# Shaping a minibinder for a cyclophilin-like domain

Our starting design is a 66-residue minibinder that lays its strands against a cyclophilin TM1367-like domain-containing protein from Hyphomicrobiales.

Target sequence: MSTTVRITIGDTAIDAVCRDTPTARAVVEACPFTAEANVWGEEVFFSAPIDAGDEADQKQVVEPGEIAYWVQGGAIAIGFGPTPASTGDEIRLVAPTNIWADAVGDVRALKAAKAGDPVRVEAV

Starting design: EVIHMTAKELLKKLTPKNRKALEKVANGEAYSVNNEDGTIVMAADDDTAYMQVGDEYYKVDISEYR

Predicted complex (target, then binder):
Amino acid sequence: MSTTVRITIGDTAIDAVCRDTPTARAVVEACPFTAEANVWGEEVFFSAPIDAGDEADQKQVVEPGEIAYWVQGGAIAIGFGPTPASTGDEIRLVAPTNIWADAVGDVRALKAAKAGDPVRVEAV
Amino acid sequence: EVIHMTAKELLKKLTPKNRKALEKVANGEAYSVNNEDGTIVMAADDDTAYMQVGDEYYKVDISEYR
């Protein structure tokens, strides 16, 4: 049985199917919470009120649909295309991140997100 | 396109508000600063930060501040 977290950014909702990781459990335990979106190239990130450490299998270049947590920045990050850190068309995050969930559907829907958009994260 | 330069060079080109943002990250006082105008700066490691100002992206050498 897997847990799904719904991340709503402005008018766009992304369902995230949690992996079995400490970060995912911390996110679920913190739900529901709110934040404000930041736009960073083709990535949306926002603060998460969780306390999670670096996991052994962190990634800096992610696949579409992988939902990340940046430990030092305290932020959940969803990349959907190139960022300022990218080379070519890779989805490269600013630093290695814990991958904690997989998005249902196409994360490129987040192209509609704007800086300052309200974020809501809730277990469903 | 990402423009490469040192923090010292970039600071000379920034508004006072954005200069303060880059200084905080370069000095290790914060991992990121996000201004309300959409300007963002984030530390990648002790040597490198990335900064977005409007449509311009910078890869910034911050090693002299660390």

In the middle, binder Ile40 and Met42 rest on the target's Trp40 and Phe45, with Met42 also reaching Trp70 and Val94. On one flank, binder Val2, Tyr50 and Tyr57 gather around target Pro84. On the other, binder Tyr31 and Ser32 meet target Trp70.

All structures here are computed, and every verdict reflects a predicted interface score, not a measured affinity. Each mutant is made from the running best and compared with it.

## 1. N34Y and Y50V

Problem: Binder Asn34 touches target Asn38, while Tyr50 lies against target Trp40, Pro84 and Ala85. What happens with N34Y and Y50V together?

Solution: The mutant is predicted to bind far worse, with no reliable pose. Valine may be too short to replace the ring, but either mutation could be responsible.

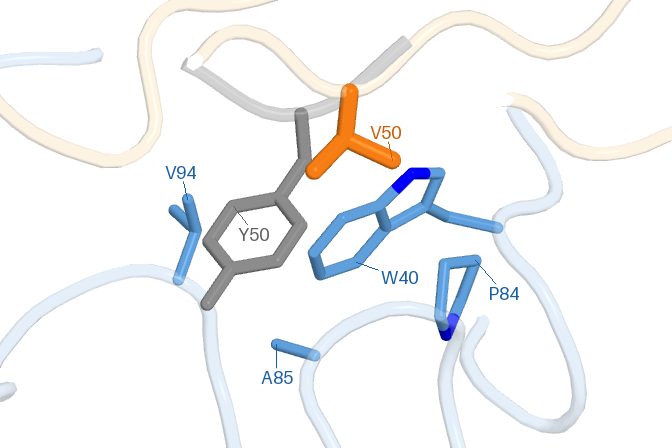
Y50V near target Trp40, Pro84, Ala85 and Val94, with the old side chain gray, the new one orange and target residues blue. Dashes in these pictures mark polar contacts in a single prediction; the discussion ignores those that don't recur across predictions.

## 2. Y31F and I40L

Problem: Binder Tyr31 contacts target Trp70 and Gln72, and Ile40 contacts target Trp40 and Phe45. How do Y31F and I40L fare?

Solution: The pair brings a predicted gain and becomes the running best. Phe31 keeps only Gln72, while Leu40 keeps both aromatic partners. Binder Gln52 loosens against target Trp40, and binder Glu36 approaches the target's like-charged Glu36. Leucine may fit the rings better, but these contacts neither explain the gain nor single out a mutation.

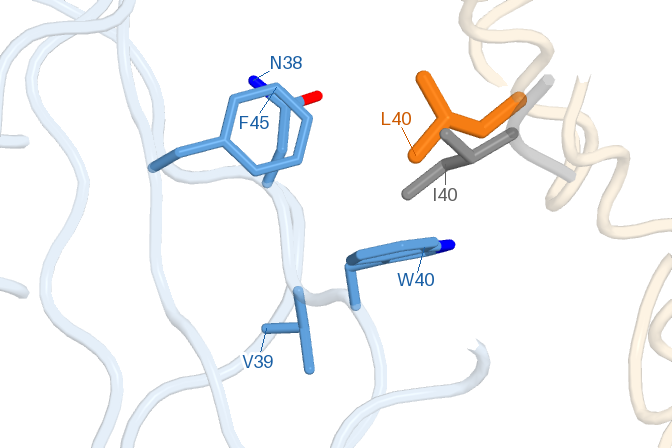
I40L beside target Asn38, Val39, Trp40 and Phe45.

## 3. S32D and L40A

Problem: Binder Ser32 sits against target Trp70, and Leu40 against target Trp40 and Phe45. What follows from S32D with L40A?

Solution: The modelled interaction gets much weaker, and the binder's placement becomes uncertain. Shrinking leucine probably leaves a gap, and aspartate may be costly to bury beside tryptophan. The two effects cannot be separated.

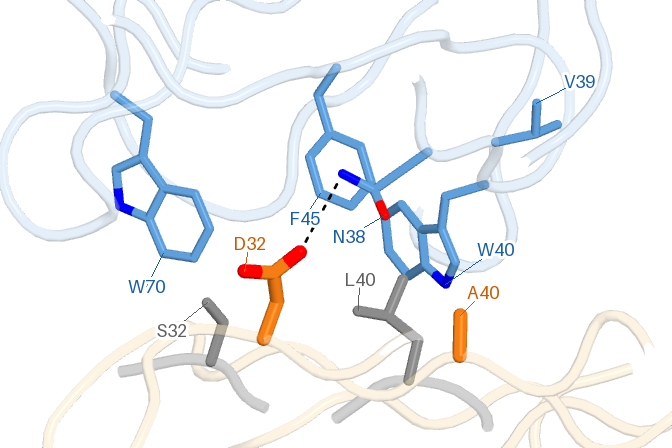
L40A and S32D with target Trp40, Phe45 and Trp70.

## 4. V2F and F31N

Problem: Binder Val2 touches target Pro84, and Phe31 touches target Gln72. What do V2F and F31N do?

Solution: They underperform badly in silico. Phe2 reaches target Trp40, Pro84 and Ala85, while Asn31 hydrogen-bonds to the Gln72 backbone and touches Gly73. However, binder Tyr50 trades Pro84 and Ala85 for Val94. The new ring may be displacing it, so added contacts can come at a price.

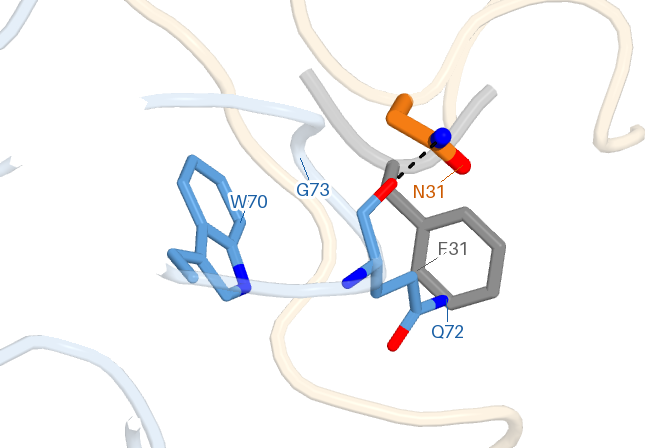
F31N near target Trp70, Gln72 and Gly73.

## 5. M42F

Problem: Binder Met42 nestles among target Trp40, Phe45, Trp70 and Val94. How does M42F compare?

Solution: It is far inferior by the score and yields no trustworthy pose. A rigid ring probably cannot thread between these residues as flexible methionine does.

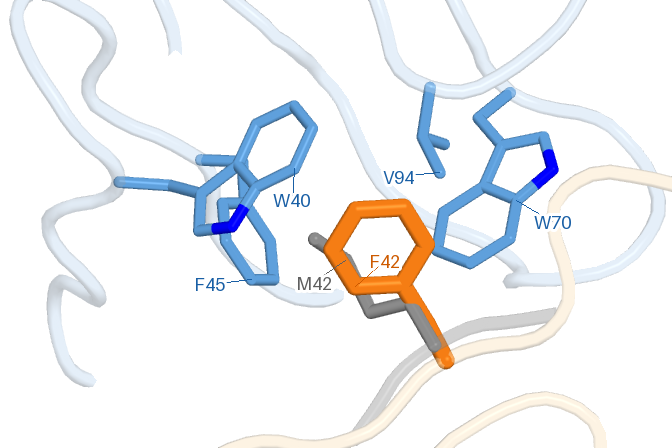
M42F overlaid on the earlier design's pose, among target Trp40, Phe45, Trp70 and Val94.

## 6. A44E

Problem: Binder Ala44 just grazes target Val94 and Ala95. What is the effect of A44E?

Solution: A large predicted loss follows, although Glu44 hydrogen-bonds to target Gln60 and the two Glu36 residues separate. The new bond may not repay the cost of fitting a larger, charged group here.

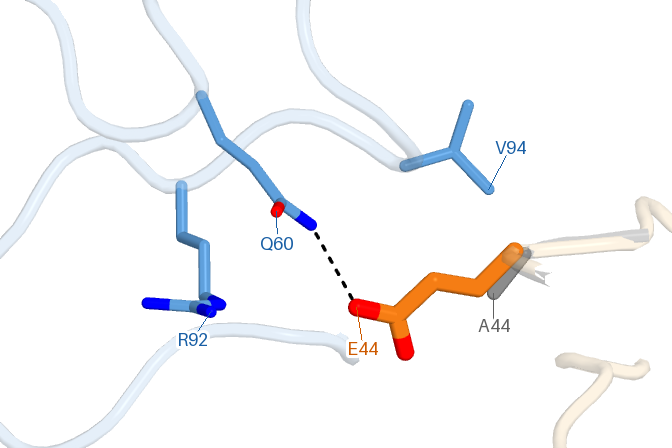
A44E with target Gln60, Arg92 and Val94.

## 7. A44I

Problem: A44I puts a branched hydrocarbon where binder Ala44 skims target Val94 and Ala95. How does it score?

Solution: This mutant is predicted to bind much worse and cannot be placed with confidence. Since isoleucine is uncharged, size looks like the common difficulty.

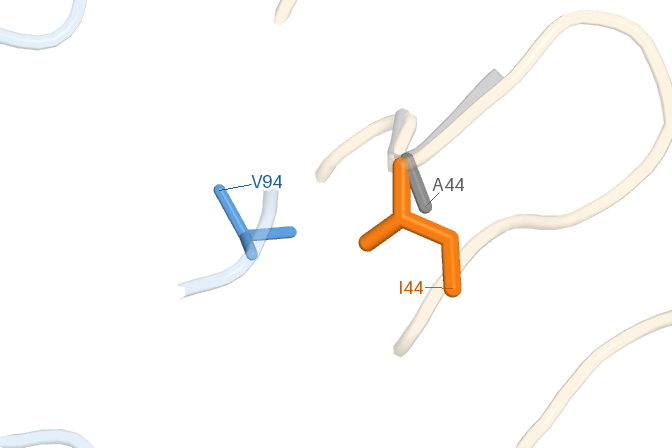
A44I overlaid on the earlier design's pose, beside target Val94.

## 8. Q52M

Problem: Binder Gln52 now only brushes target Val39 and Trp40. What does Q52M change?

Solution: The modelled interaction gets weaker. Met52 retains just a faint contact with Val39. Methionine cannot offer the hydrogen bond that Gln52 makes to the Val39 backbone in the starting design, but the running best lacks it too, so the cause is unclear.

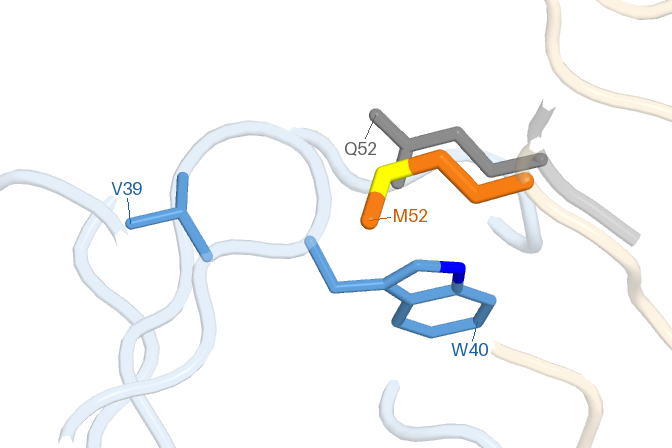
Q52M next to target Val39 and Trp40.

## 9. A44V

Problem: Binder Ala44 lightly touches target Val94 and Ala95. Where does A44V, adding two methyl groups, land?

Solution: Far below the running best by the score, with no dependable pose. All three larger residues fare poorly, suggesting very little spare room.

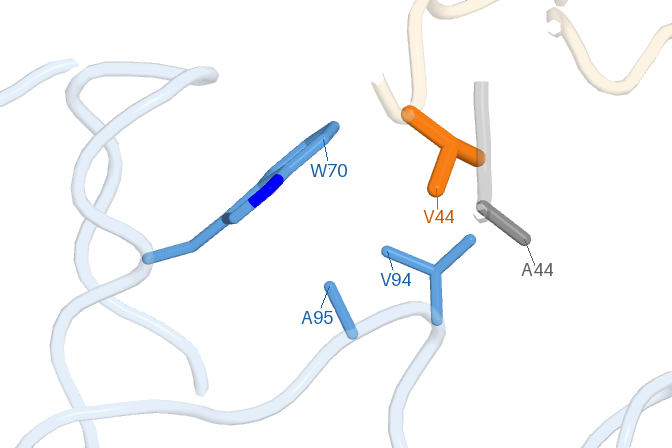
A44V near target Trp70, Val94 and Ala95.

## 10. Y50L

Problem: Binder Tyr50 spans target Trp40, Pro84 and Ala85. What happens with Y50L alone?

Solution: The predicted loss is large, and no convincing complex emerges. Being hydrophobic is apparently not enough: a broad, flat ring probably suits the tryptophan and proline surfaces.

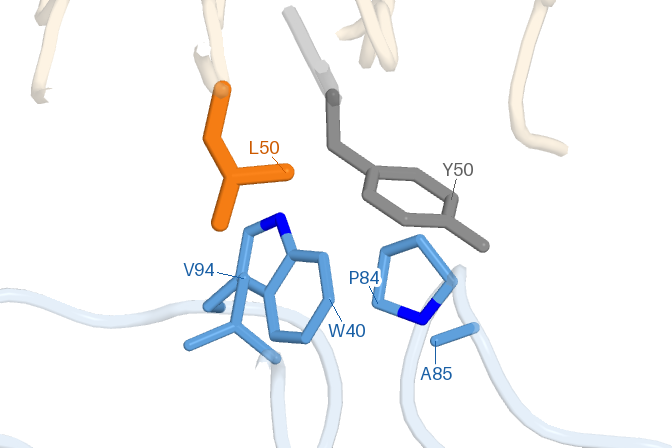
Y50L with target Trp40, Pro84, Ala85 and Val94.

## 11. M42R

Problem: M42R places a positive charge where binder Met42 contacts target Trp40, Phe45, Trp70 and Val94. What is the result?

Solution: The mutant is predicted to bind far better and takes over as the running best. Arg42 preserves all four contacts and adds a salt bridge to target Glu43. Its flexible stem likely stands in for methionine while its tip pairs with the acid. Nearby aromatic rings can also stabilize a cation.

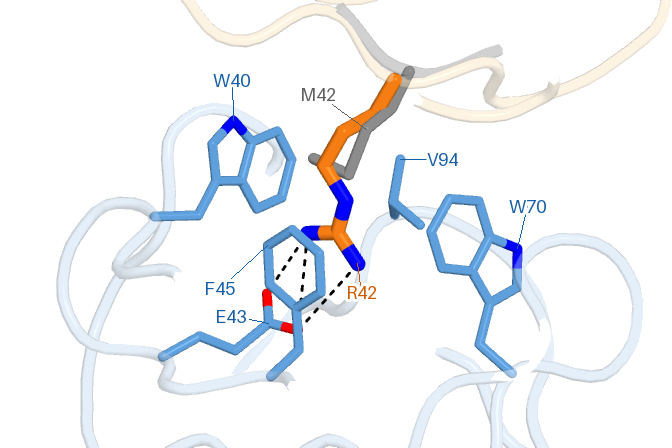
M42R among target Trp40, Glu43, Phe45, Trp70 and Val94.

## 12. K13L

Problem: Binder Lys13, in the first helix, has no lasting contact with the target. What does K13L do?

Solution: The score is essentially unchanged, and the running best keeps Lys13. Leucine makes no steady contact either, as expected away from the interface.

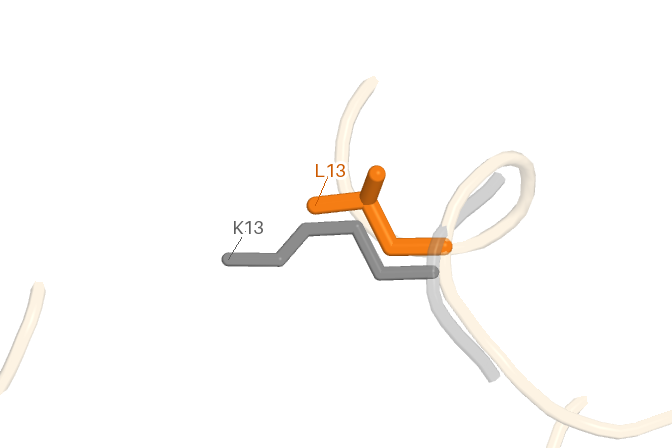
K13L, with no target residue close enough to draw.

## 13. A43K

Problem: Binder Ala43 makes only glancing contact with target Trp70 and Val94. How does A43K perform?

Solution: It outperforms the running best in silico and is carried forward. Lys43 touches those residues just as lightly, but binder Phe31 now rests on Trp70. The benefit may be indirect, through a small shift in how the binder sits.

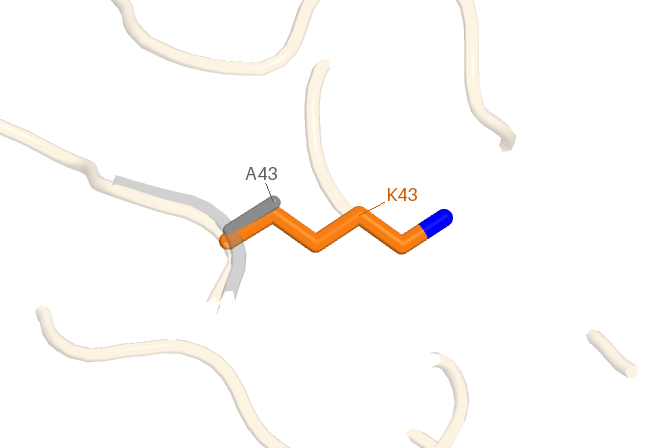
A43K, with no target residue near enough to appear.

## 14. V2I and Y50E

Problem: Binder Val2 meets target Pro84, and Tyr50 meets target Trp40, Pro84 and Ala85. What comes of V2I with Y50E?

Solution: The pair is greatly inferior by the score, leaving the pose unresolved. Putting a charge on this nonpolar patch is the likelier culprit, though V2I is not tested alone.

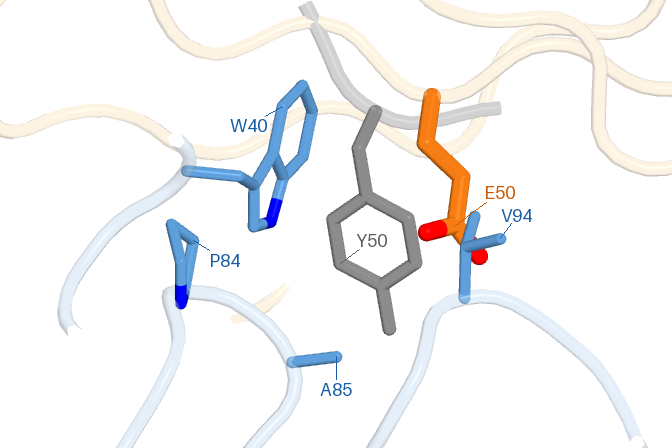
Y50E beside target Trp40, Pro84, Ala85 and Val94.

## 15. Y50I and Y57F

Problem: Binder Tyr50 and Tyr57 both lean on target Pro84, and Tyr50 also covers Trp40 and Ala85. How do Y50I and Y57F compare?

Solution: The modelled interaction weakens sharply, without a credible pose. Losing the ring at binder position 50 could account for this, as with Y50L, so the effect of Y57F remains unknown.

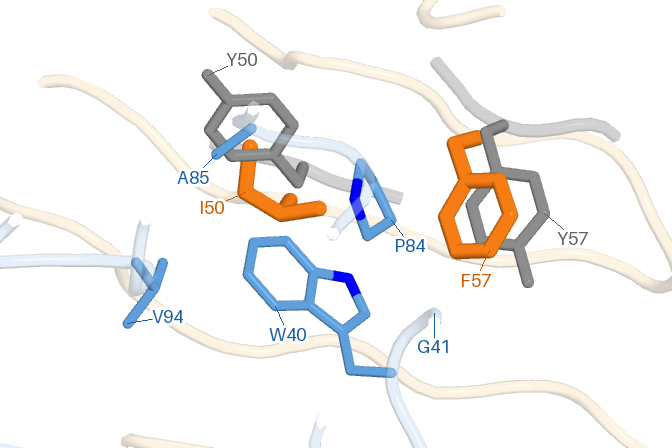
Y50I and Y57F near target Trp40, Gly41, Pro84, Ala85 and Val94.

## 16. R42Q

Problem: Binder Arg42 pairs with target Glu43 and contacts Trp40, Phase-neighbor Phe45, Trp70 and Val94. What is the effect of R42Q?

Solution: Glutamine is predicted to bind worse. It keeps the four nonpolar partners but loses the salt bridge, supporting the idea that charge adds something beyond fit.

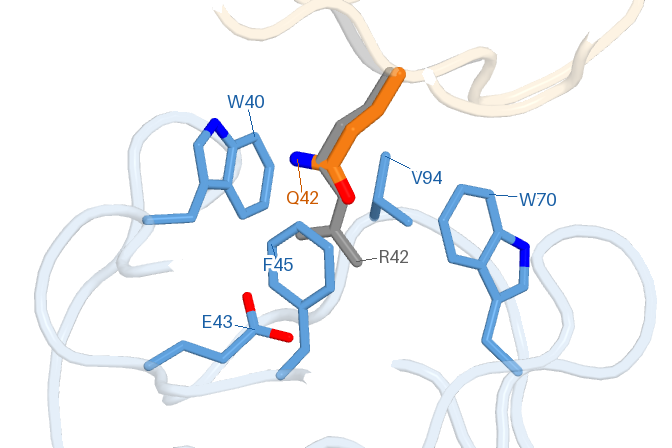
R42Q among target Trp40, Glu43, Phe45, Trp70 and Val94.

## 17. R42D

Problem: R42D shortens binder Arg42 and reverses its charge, beside target Glu43 and the aromatic cluster. How does it fare?

Solution: It underperforms by a wide margin in silico, with no reliable placement. Aspartate probably both underfills the site and repels Glu43.

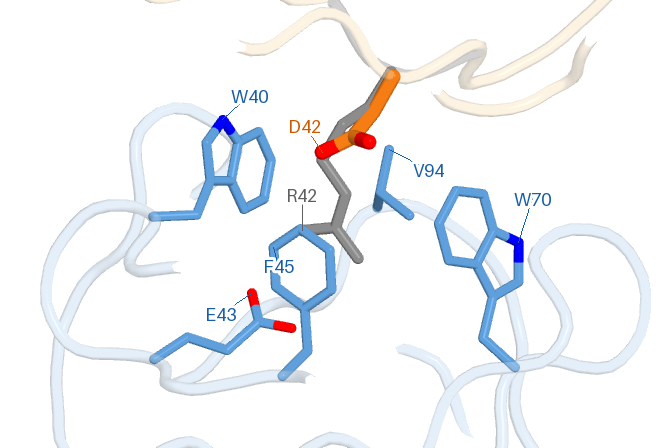
R42D with target Trp40, Glu43, Phe45, Trp70 and Val94.

## 18. R42E and K43R

Problem: Binder Arg42 bridges to target Glu43 amid the aromatic rings, while Lys43 grazes target Trp70 and Val94. What do R42E and K43R do together?

Solution: The result is a large predicted loss and an uncertain pose. Glutamate resembles glutamine in size yet this mutant falls further, pointing to repulsion from Glu43, although K43R may contribute.

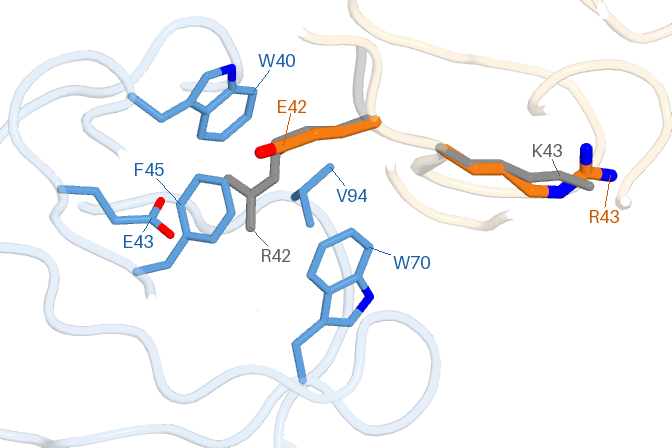
R42E and K43R near target Trp40, Glu43, Phe45, Trp70 and Val94.

## The final design

The overall best is mutant 13: EVIHMTAKELLKKLTPKNRKALEKVANGEAFSVNNEDGTLVRKADDDTAYMQVGDEYYKVDISEYR

It carries Y31F, I40L, M42R and A43K, has a confidently modelled interface, and is predicted to bind far better than the start.

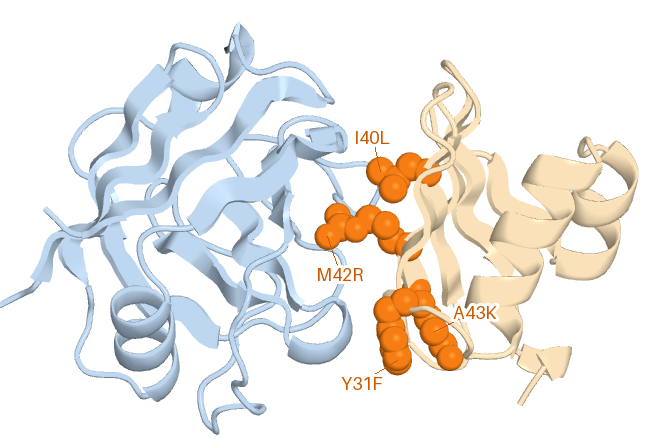
The final complex, with the target pale blue, the binder pale orange and side chains that differ from the start as orange spheres.

## What this target wants

Above all, the predictions favor a long, flexible, positive side chain at binder position 42, where arginine lies among target Trp40, Phe45, Trp70 and Val94 and pairs with Glu43. They also favor tyrosine at binder position 50, covering target Trp40, Pro84 and Ala85, and little alanine at 44, against target Val94.

Around these, the best-scoring binder has Leu40 on the target's aromatic rings, Phe31 and Ser32 on target Trp70, Val2 and Tyr57 on target Pro84, and Asn34 hydrogen-bonded to target Asn38. Those positions were only changed in pairs, so their preferences are less certain. Binder Lys43 and Gln52 are favored despite making little direct contact.

The predictions argue against an acid or a phenylalanine ring at binder position 42, extra bulk at 44, and giving up the aromatic ring at 50.